# Fitting an antibody Fv to a YCII-related protein

A surface that mixes exposed hydrophobic side chains with charges of both signs poses a double problem: a binder must cover the nonpolar groups while finding partners for the polar ones it shields from water. The target here, a YCII-related domain-containing protein from Actinomycetes, offered such a site across its helices, loops and strand residues. All structures and binding effects described here were predicted by computer, and none was measured at the bench.

Target sequence: MTARFAYFYLMGADTARIRSSARAHAEHWRTLALADYLGGPFGDRSGGLITFRADDVRDAERMVASDPFFLEGLLDSWTLKEWAVDGAPG

Starting Fv: VH: QVQLQQSDAELVKPGASVKISCKASGYSLTSSWLHWAKQKPEQGLEWIGYIRPYNGDIKYNEKFKGKATLTADKSSSTAYMQLNSLTSEDSAVYFCKRFVPGHWGQGTTLTVSS VL: DIQMTQSPASLSVSVGETVTITCRASENIGFLLAWYQQKQGKSPQLLVYAADILADGVPSRFSGSGSGTQYSLKINSLQSEDFGSYYCQHFDNKQHTFGGGTRLEIK

A model of the two together, with the target as the first chain:
Amino acid sequence: MTARFAYFYLMGADTARIRSSARAHAEHWRTLALADYLGGPFGDRSGGLITFRADDVRDAERMVASDPFFLEGLLDSWTLKEWAVDGAPG
Amino acid sequence: QVQLQQSDAELVKPGASVKISCKASGYSLTSSWLHWAKQKPEQGLEWIGYIRPYNGDIKYNEKFKGKATLTADKSSSTAYMQLNSLTSEDSAVYFCKRFVPGHWGQGTTLTVSS
Amino acid sequence: DIQMTQSPASLSVSVGETVTITCRASENIGFLLAWYQQKQGKSPQLLVYAADILADGVPSRFSGSGSGTQYSLKINSLQSEDFGSYYCQHFDNKQHTFGGGTRLEIK
Repeated sequence: MTARFAYFYLMGADTARIRSSARAHAEHWRTLALADYLGGPFGDRSGGLITFRADDVRDAERMVASDPFFLEGLLDSWTLKEWAVDGAPG
Repeated sequence: QVQLQQSDAELVKPGASVKISCKASGYSLTSSWLHWAKQKPEQGLEWIGYIRPYNGDIKYNEKFKGKATLTADKSSSTAYMQLNSLTSEDSAVYFCKRFVPGHWGQGTTLTVSS
Repeated sequence: DIQMTQSPASLSVSVGETVTITCRASENIGFLLAWYQQKQGKSPQLLVYAADILADGVPSRFSGSGSGTQYSLKINSLQSEDFGSYYCQHFDNKQHTFGGGTRLEIK
């Protein structure tokens, strides 16, 4: 019984530290091999959006809490929500 | 390795001021929020406030407004807390810490002796 | 502002017993809770991160649980080195709030 989640985050202004941690951040999410994964930075690189399936909210929370961006304190803000995606006709 | 190195213990008289330093190494001072806490002997921890070094934003616990003043110097990677109008109630160990749990300074003991 | 209520304030127990310490938050804090052990004269040492993630090097007899407003630290099969003070902490960029602490003493 998996649910879909959306993780929205905004970065602080420490460009050098953000750049040095970006590879570890990407590797963290890549290695989780999550179902229905779509993720990446915003076009202006002010933050990012990551959507995925996980077993429950606590699992999704552990993934966020273990993200190098979160662990390094590089986020200005973040939100994690279970996402009830409306089905498309057909 | 992330390290927060605090200044040495202080022995001061009532009414004086003291400035405690917290020097960051192993990370950029501007990458994270820096918090301060107070612990009186045999008592719990109290949150004093935070500073965001990259833009200077500050928030104080209401109890410490007027007592504590937080500053940061990005060029020296050092944050400071000044405590004013000291009384014996200010005798405590003071810690700086990062937002991330587990990254604490070693503590600075302040003794206010009449 | 978020308040953390920790209980019990002190506890006298024997080696080998199981201990549970609780913290209650005044509002939902999600996973933003940590547990620390503090020995006299030392900085707090992290035991549990993000409500239930055991910190590196911490013995498996320690565990955290809870969510929302209610959290627990459990110590199974207490060892002599476990006596000391324990604190919960709500951690957020904008606010850190500590529980009142629990002094764990040998019976």

Binder residues carry the prefix H: (heavy chain) or L: (light chain) and are numbered sequentially along each chain; target residues have no prefix. Each mutant was built on, and compared with, the best design so far, called the working design.

## H:R52F/H:F99R

H:R52, in CDR-H2, formed a salt bridge with D76, and H:F99, in CDR-H3, lay against F70 and G73. Replacing both was predicted to be very harmful, and no reliable pose emerged. Removing an ion pair and putting charge on a nonpolar patch could each have contributed.

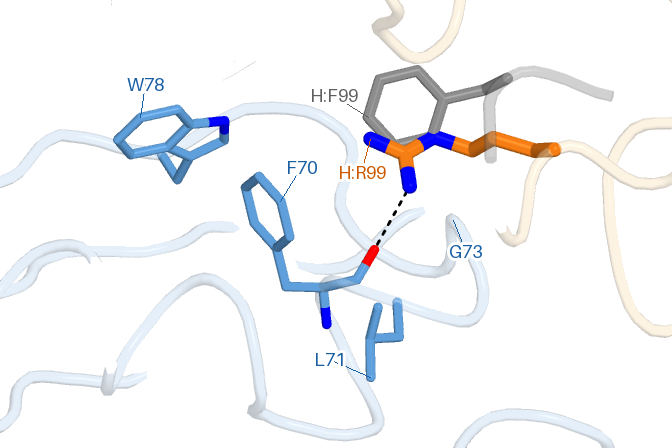
H:F99R near F70, L71, G73 and W78, with the old side chain gray, the new one orange and target residues blue. Here and below, any dashes link polar atoms that lie close in one sampled model; some don't hold up in repeat predictions, and the text doesn't count them.

## H:R52N/L:D52E

This mutant altered two sets of salt bridges, from H:R52 to D76 and from L:D52, in CDR-L2, to R58 and R62. It scored far below the working design and could not be placed with confidence. Asparagine lacks arginine's charge and reach, while glutamate's extra carbon may have misplaced the carboxylate.

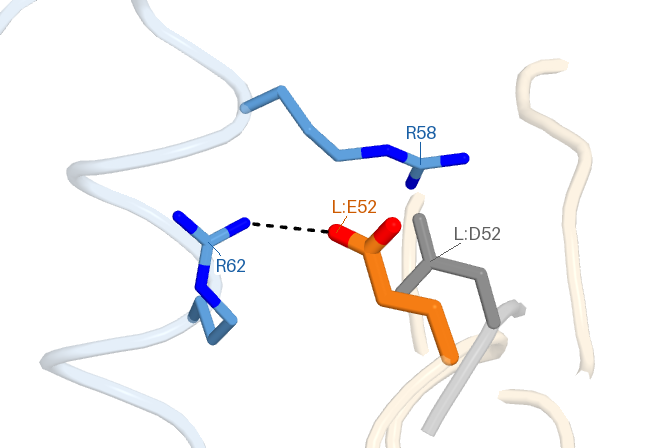
L:D52E beside R58 and R62.

## L:A50W/L:F91Y

L:A50 hydrogen-bonded through its backbone to R58, and L:F91, in CDR-L3, touched F70. Enlarging both was predicted to do severe harm. The binding mode became uncertain, perhaps because tryptophan needed more room than alanine's site offered.

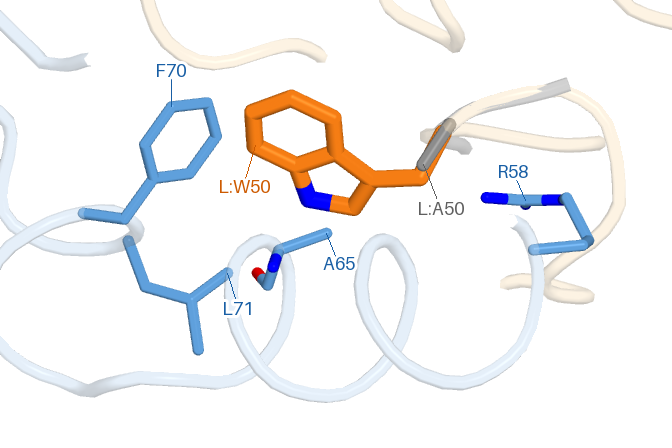
L:A50W superimposed on the earlier pose, with R58, A65, F70 and L71.

## H:R98G/H:F99Y

In CDR-H3, H:R98 donated a hydrogen bond to the E72 backbone, and H:F99 covered F70 and G73. The double substitution was predicted to be helpful and became the working design. Tyrosine preserved the ring's packing, but glycine made no lasting contact and L:F91 lost touch with F70. These contacts did not explain the gain, and neither substitution could be credited alone.

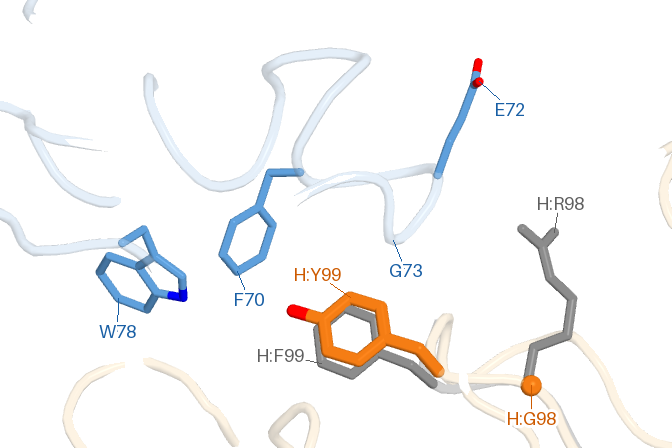
H:R98G/H:F99Y with F70, E72, G73 and W78.

## H:Y27Q/L:A50Q

H:Y27, in CDR-H1, had no steady target contact, whereas L:A50 held its backbone bond to R58. The glutamine pair scored below the working design. That bond survived, but framework residue L:Y49 lost A65, and H:Y99 traded packing on F70 for a bond to its backbone. A larger residue at L:50 may have disturbed the fit nearby.

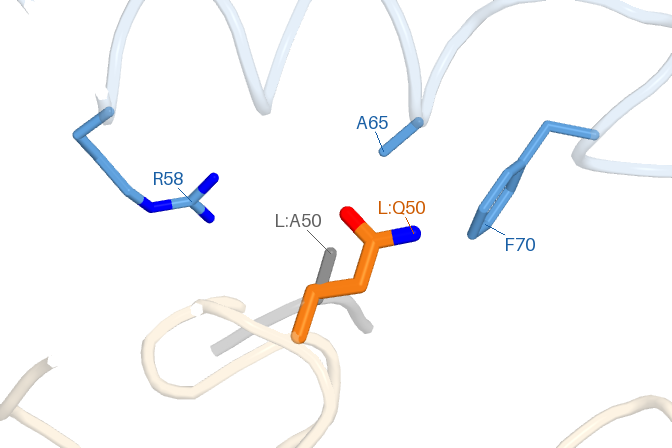
L:A50Q with R58, A65 and F70.

## L:F31W/L:A50Y

L:F31, in CDR-L1, nestled among E61, A65, F70 and W78, while L:A50 bonded to R58. Adding bulk at both positions was predicted to be very harmful. No dependable pose was found, which suggested crowding against the target's helical surface.

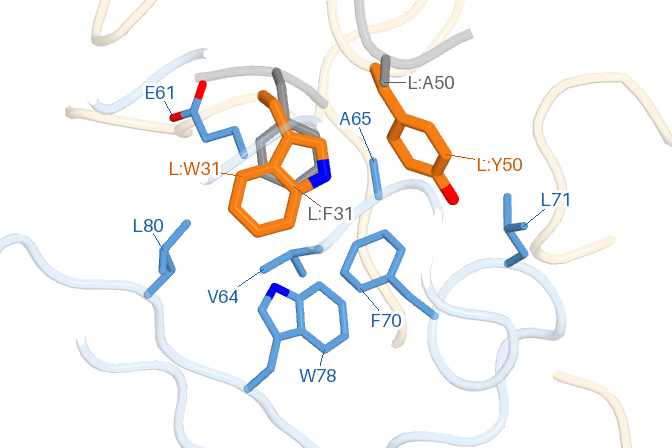
L:F31W/L:A50Y among E61, V64, A65, F70, L71, W78 and L80.

## H:T30K/L:L32T

H:T30 only grazed D14, and L:L32 rested on W78. This mutant scored below the working design. The lysine found no steady partner and the threonine scarcely reached W78, so reduced hydrophobic contact was a plausible cause.

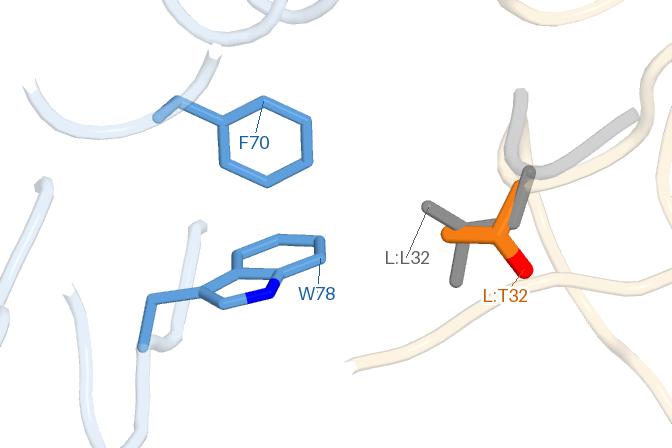
L:L32T beside F70 and W78.

## H:S31D/H:W33Y/L:L32I

H:S31 hydrogen-bonded to D14, H:W33 brushed G73, L75 and D76, and L:L32 leaned on W78. The triple mutant scored above the working design and replaced it.

H:D31 formed a salt bridge with R17 and touched I18, H:Y33 settled on G73, and L:I32 reached both F70 and W78. Nearby, H:S32 and H:R52 gained bonds to the backbones of G73 and L74, and H:Y54 met R17. Better charge pairing and closer packing probably shared the benefit, though no substitution was tested alone.

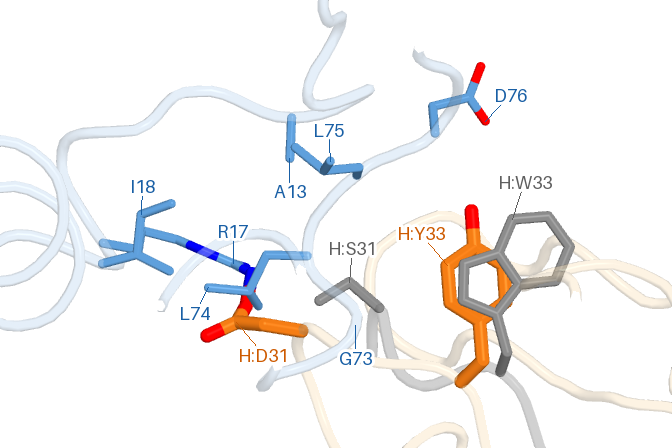
H:S31D/H:W33Y with A13, R17, I18, G73, L74, L75 and D76.

## H:Y54V/L:K94R/L:H96N

H:Y54 lay across A13 and R17, L:K94 by now paired with D76, and L:H96 had no stable contact. The prediction for changing all three was strongly harmful. None of the new residues engaged the target, the pose shifted, and H:D31 approached the like-charged D14. Valine was probably too short to replace the ring, and arginine's charge did not suffice to keep the salt bridge.

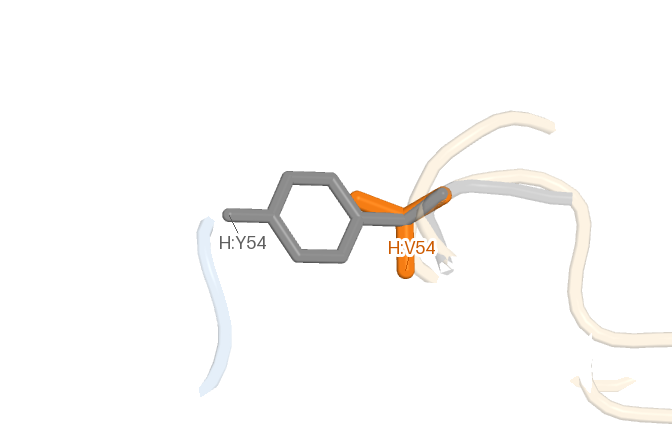
H:Y54V with the two designs superimposed and no target residue near enough to draw.

## H:T30Q/H:Y54E

H:T30 made glancing contact with R17, and H:Y54 covered A13 and R17. Scoring far below the working design, the mutant had no trustworthy pose. Glutamate, like valine, gave up the aromatic face, and it may also have been repelled by D14.

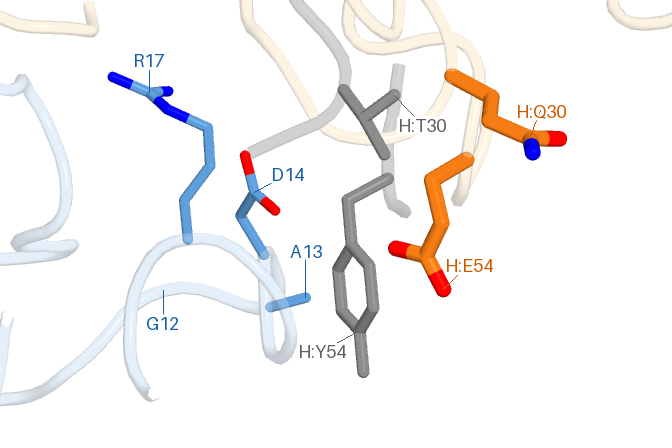
H:T30Q/H:Y54E near G12, A13, D14 and R17.

## H:T30I/H:D31W/L:F31L

H:T30 skimmed R17, H:D31 paired with it, and L:F31 touched E61, V64, A65, F70 and W78. These hydrophobic replacements were predicted to be very harmful. In a shifted pose, H:I30 had no partner, H:W31 lay on A13 and D14, and L:L31 moved to R58, E61 and R62. The binder had apparently lost an anchor on each chain.

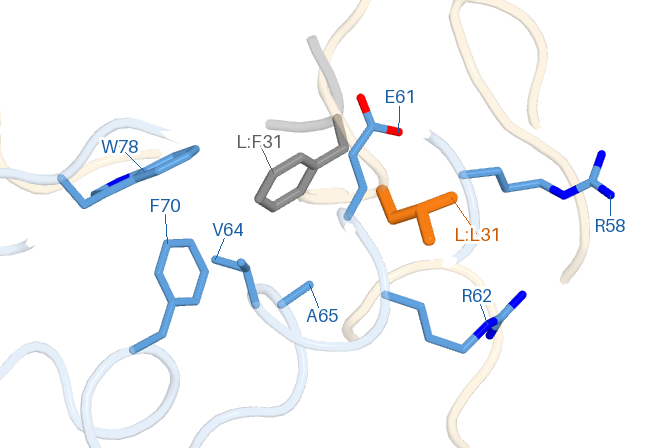
L:F31L with R58, E61, R62, V64, A65, F70 and W78.

## H:R52Y/L:A50I

H:R52 now bonded to the backbones of M11 and L74, and L:A50 to R58. The mutant fell far below the working design in score. H:Y52 bonded to the A13 backbone and L:I50 packed against A65 and L71, but the Fv moved and the H:D31 salt bridge broke. The new contacts seemed to come at the expense of the overall fit.

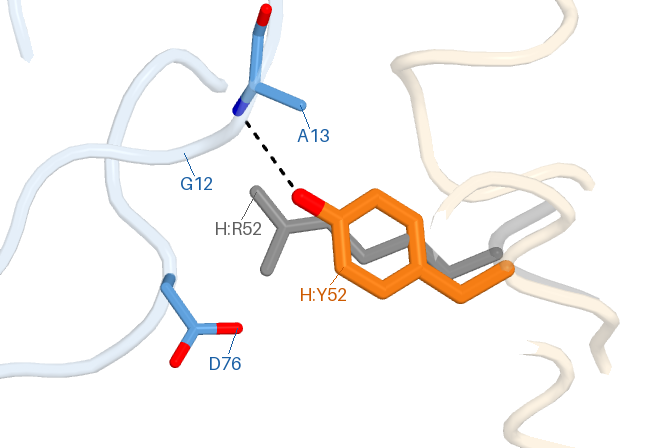
H:R52Y near G12, A13 and D76, with the two designs superimposed.

## L:F31Y/L:K94R

L:F31 sat in its largely nonpolar niche, and L:K94 paired with D76. These two conservative substitutions were predicted to cause a large loss. The pose changed, L:R94 again found no partner, and L:Y31 lay on R58, E61 and R62, as leucine had. The niche may have suited phenylalanine's shape too closely to admit a hydroxyl.

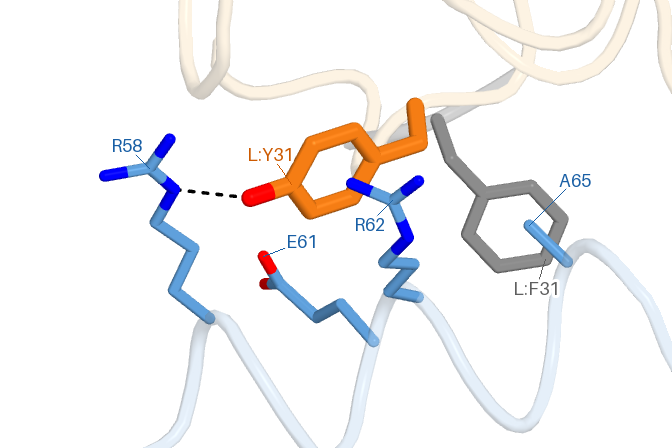
L:F31Y near R58, E61, R62 and A65, with the two designs superimposed.

## H:D31E/L:I32F

H:D31 engaged R17 and I18, while L:I32 spanned F70 and W78. Lengthening both gave a score far below that of the working design. H:E31 lay on A13 and D14 without a salt bridge, and L:F32 contacted V64, A65 and F70 as L:F31 lost A65. The new ring probably competed with its neighbor for space.

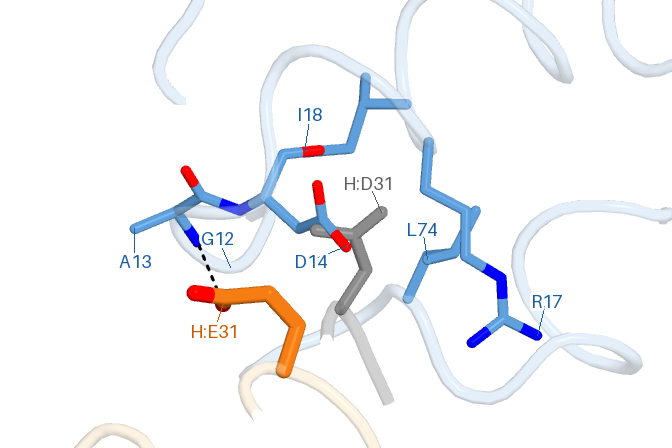
H:D31E with G12, A13, D14, R17, I18 and L74.

## H:S32E/H:Y33T/H:R52K

All three original residues gripped target loops or their edges: H:S32 bonded to the E72 and G73 backbones, H:Y33 covered G73, and H:R52 bonded to M11 and L74. Their replacement was predicted to be highly harmful. The pose shifted, leaving H:T33 without a contact and H:E32 and H:K52 only grazing R17 and D76, respectively. Lysine presumably could not reproduce the bridging hydrogen bonds of arginine's guanidinium group.

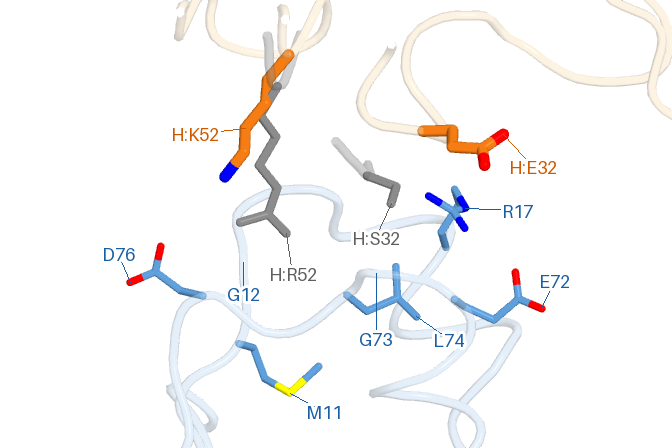
H:S32E/H:R52K with M11, G12, R17, E72, G73, L74 and D76.

## L:I32E/L:Y49F/L:N93S

L:I32 touched F70 and W78, L:Y49 packed on A65 and L71 while bonding to the A65 backbone, and L:N93 bonded to the L75 backbone. The mutant scored below the working design. L:E32 kept only W78, L:F49 kept its packing without the hydrogen bond, and L:S93 barely reached L75 and D76. Several small losses probably added up.

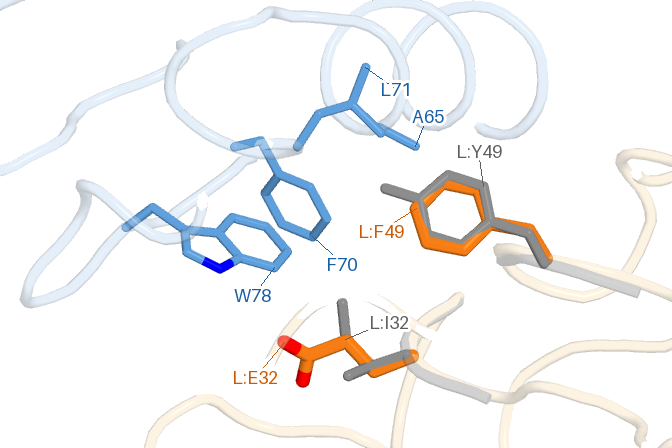
L:I32E/L:Y49F with A65, F70, L71 and W78.

## H:R52N/L:F31W/L:K94Y

H:R52 linked M11 and L74, L:F31 filled its niche by F70, and L:K94 paired with D76. Substituting all three was predicted to be severely harmful, and the pose was unresolved. Lost polar contacts and an oversized ring were both plausible causes.

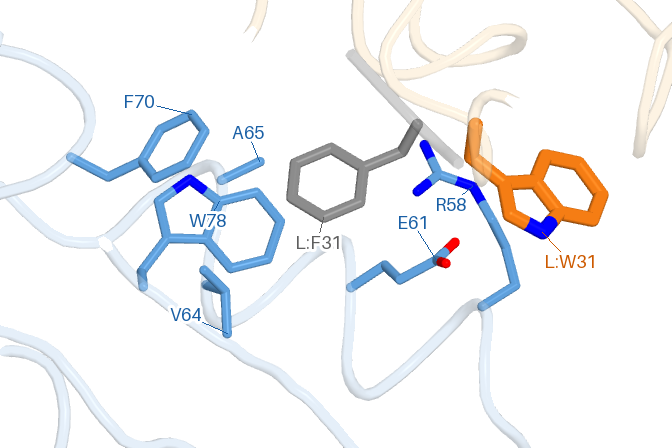
L:F31W superimposed on the earlier pose, with R58, E61, V64, A65, F70 and W78.

## What the target wants

The best design carried H:S31D/H:W33Y/H:R98G/H:F99Y/L:L32I. It scored above the starting Fv, and its interface was predicted with moderate confidence.

Final Fv: VH: QVQLQQSDAELVKPGASVKISCKASGYSLTDSYLHWAKQKPEQGLEWIGYIRPYNGDIKYNEKFKGKATLTADKSSSTAYMQLNSLTSEDSAVYFCKGYVPGHWGQGTTLTVSS VL: DIQMTQSPASLSVSVGETVTITCRASENIGFILAWYQQKQGKSPQLLVYAADILADGVPSRFSGSGSGTQYSLKINSLQSEDFGSYYCQHFDNKQHTFGGGTRLEIK

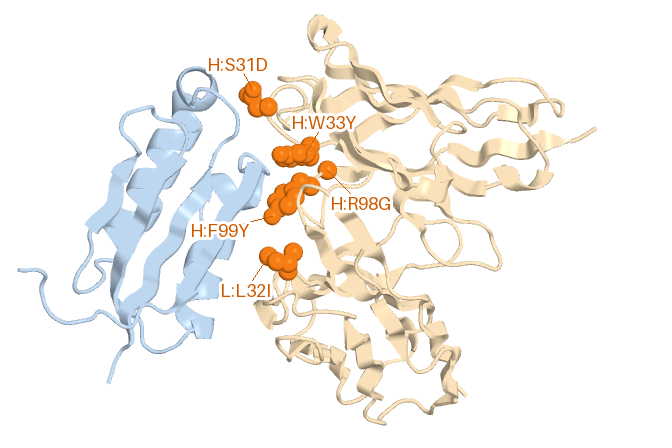
The final complex, with the target pale blue, the binder pale orange and side chains that differ from the start as orange spheres.

Because substitutions always came in groups, the preferences at single positions remained inferences. The predictions favored a closely fitted hydrophobic center around F70, L71 and W78, with phenylalanine at L:31 and L:91, isoleucine at L:32, valine at H:100 and tyrosine at H:99. Tyrosines at H:33 and H:54 extended the packing to G73, A13 and R17.

Around this center, they favored charges of the right length: aspartate at H:31 for R17, aspartate at L:52 for R58 and R62, and lysine at L:94 for D76. Exposed target backbone was best met by the hydrogen-bonding side chains of H:S32, H:R52, L:Y49 and L:N93.

The predictions disfavored anything larger than alanine at L:50, polar or aromatic residues at L:32, loss of the ring at H:54, and every replacement tried for H:R52 or L:F31. Even swaps of aspartate for glutamate or lysine for arginine appeared only in poorer mutants, suggesting that this site demanded the right shape as well as the right charge.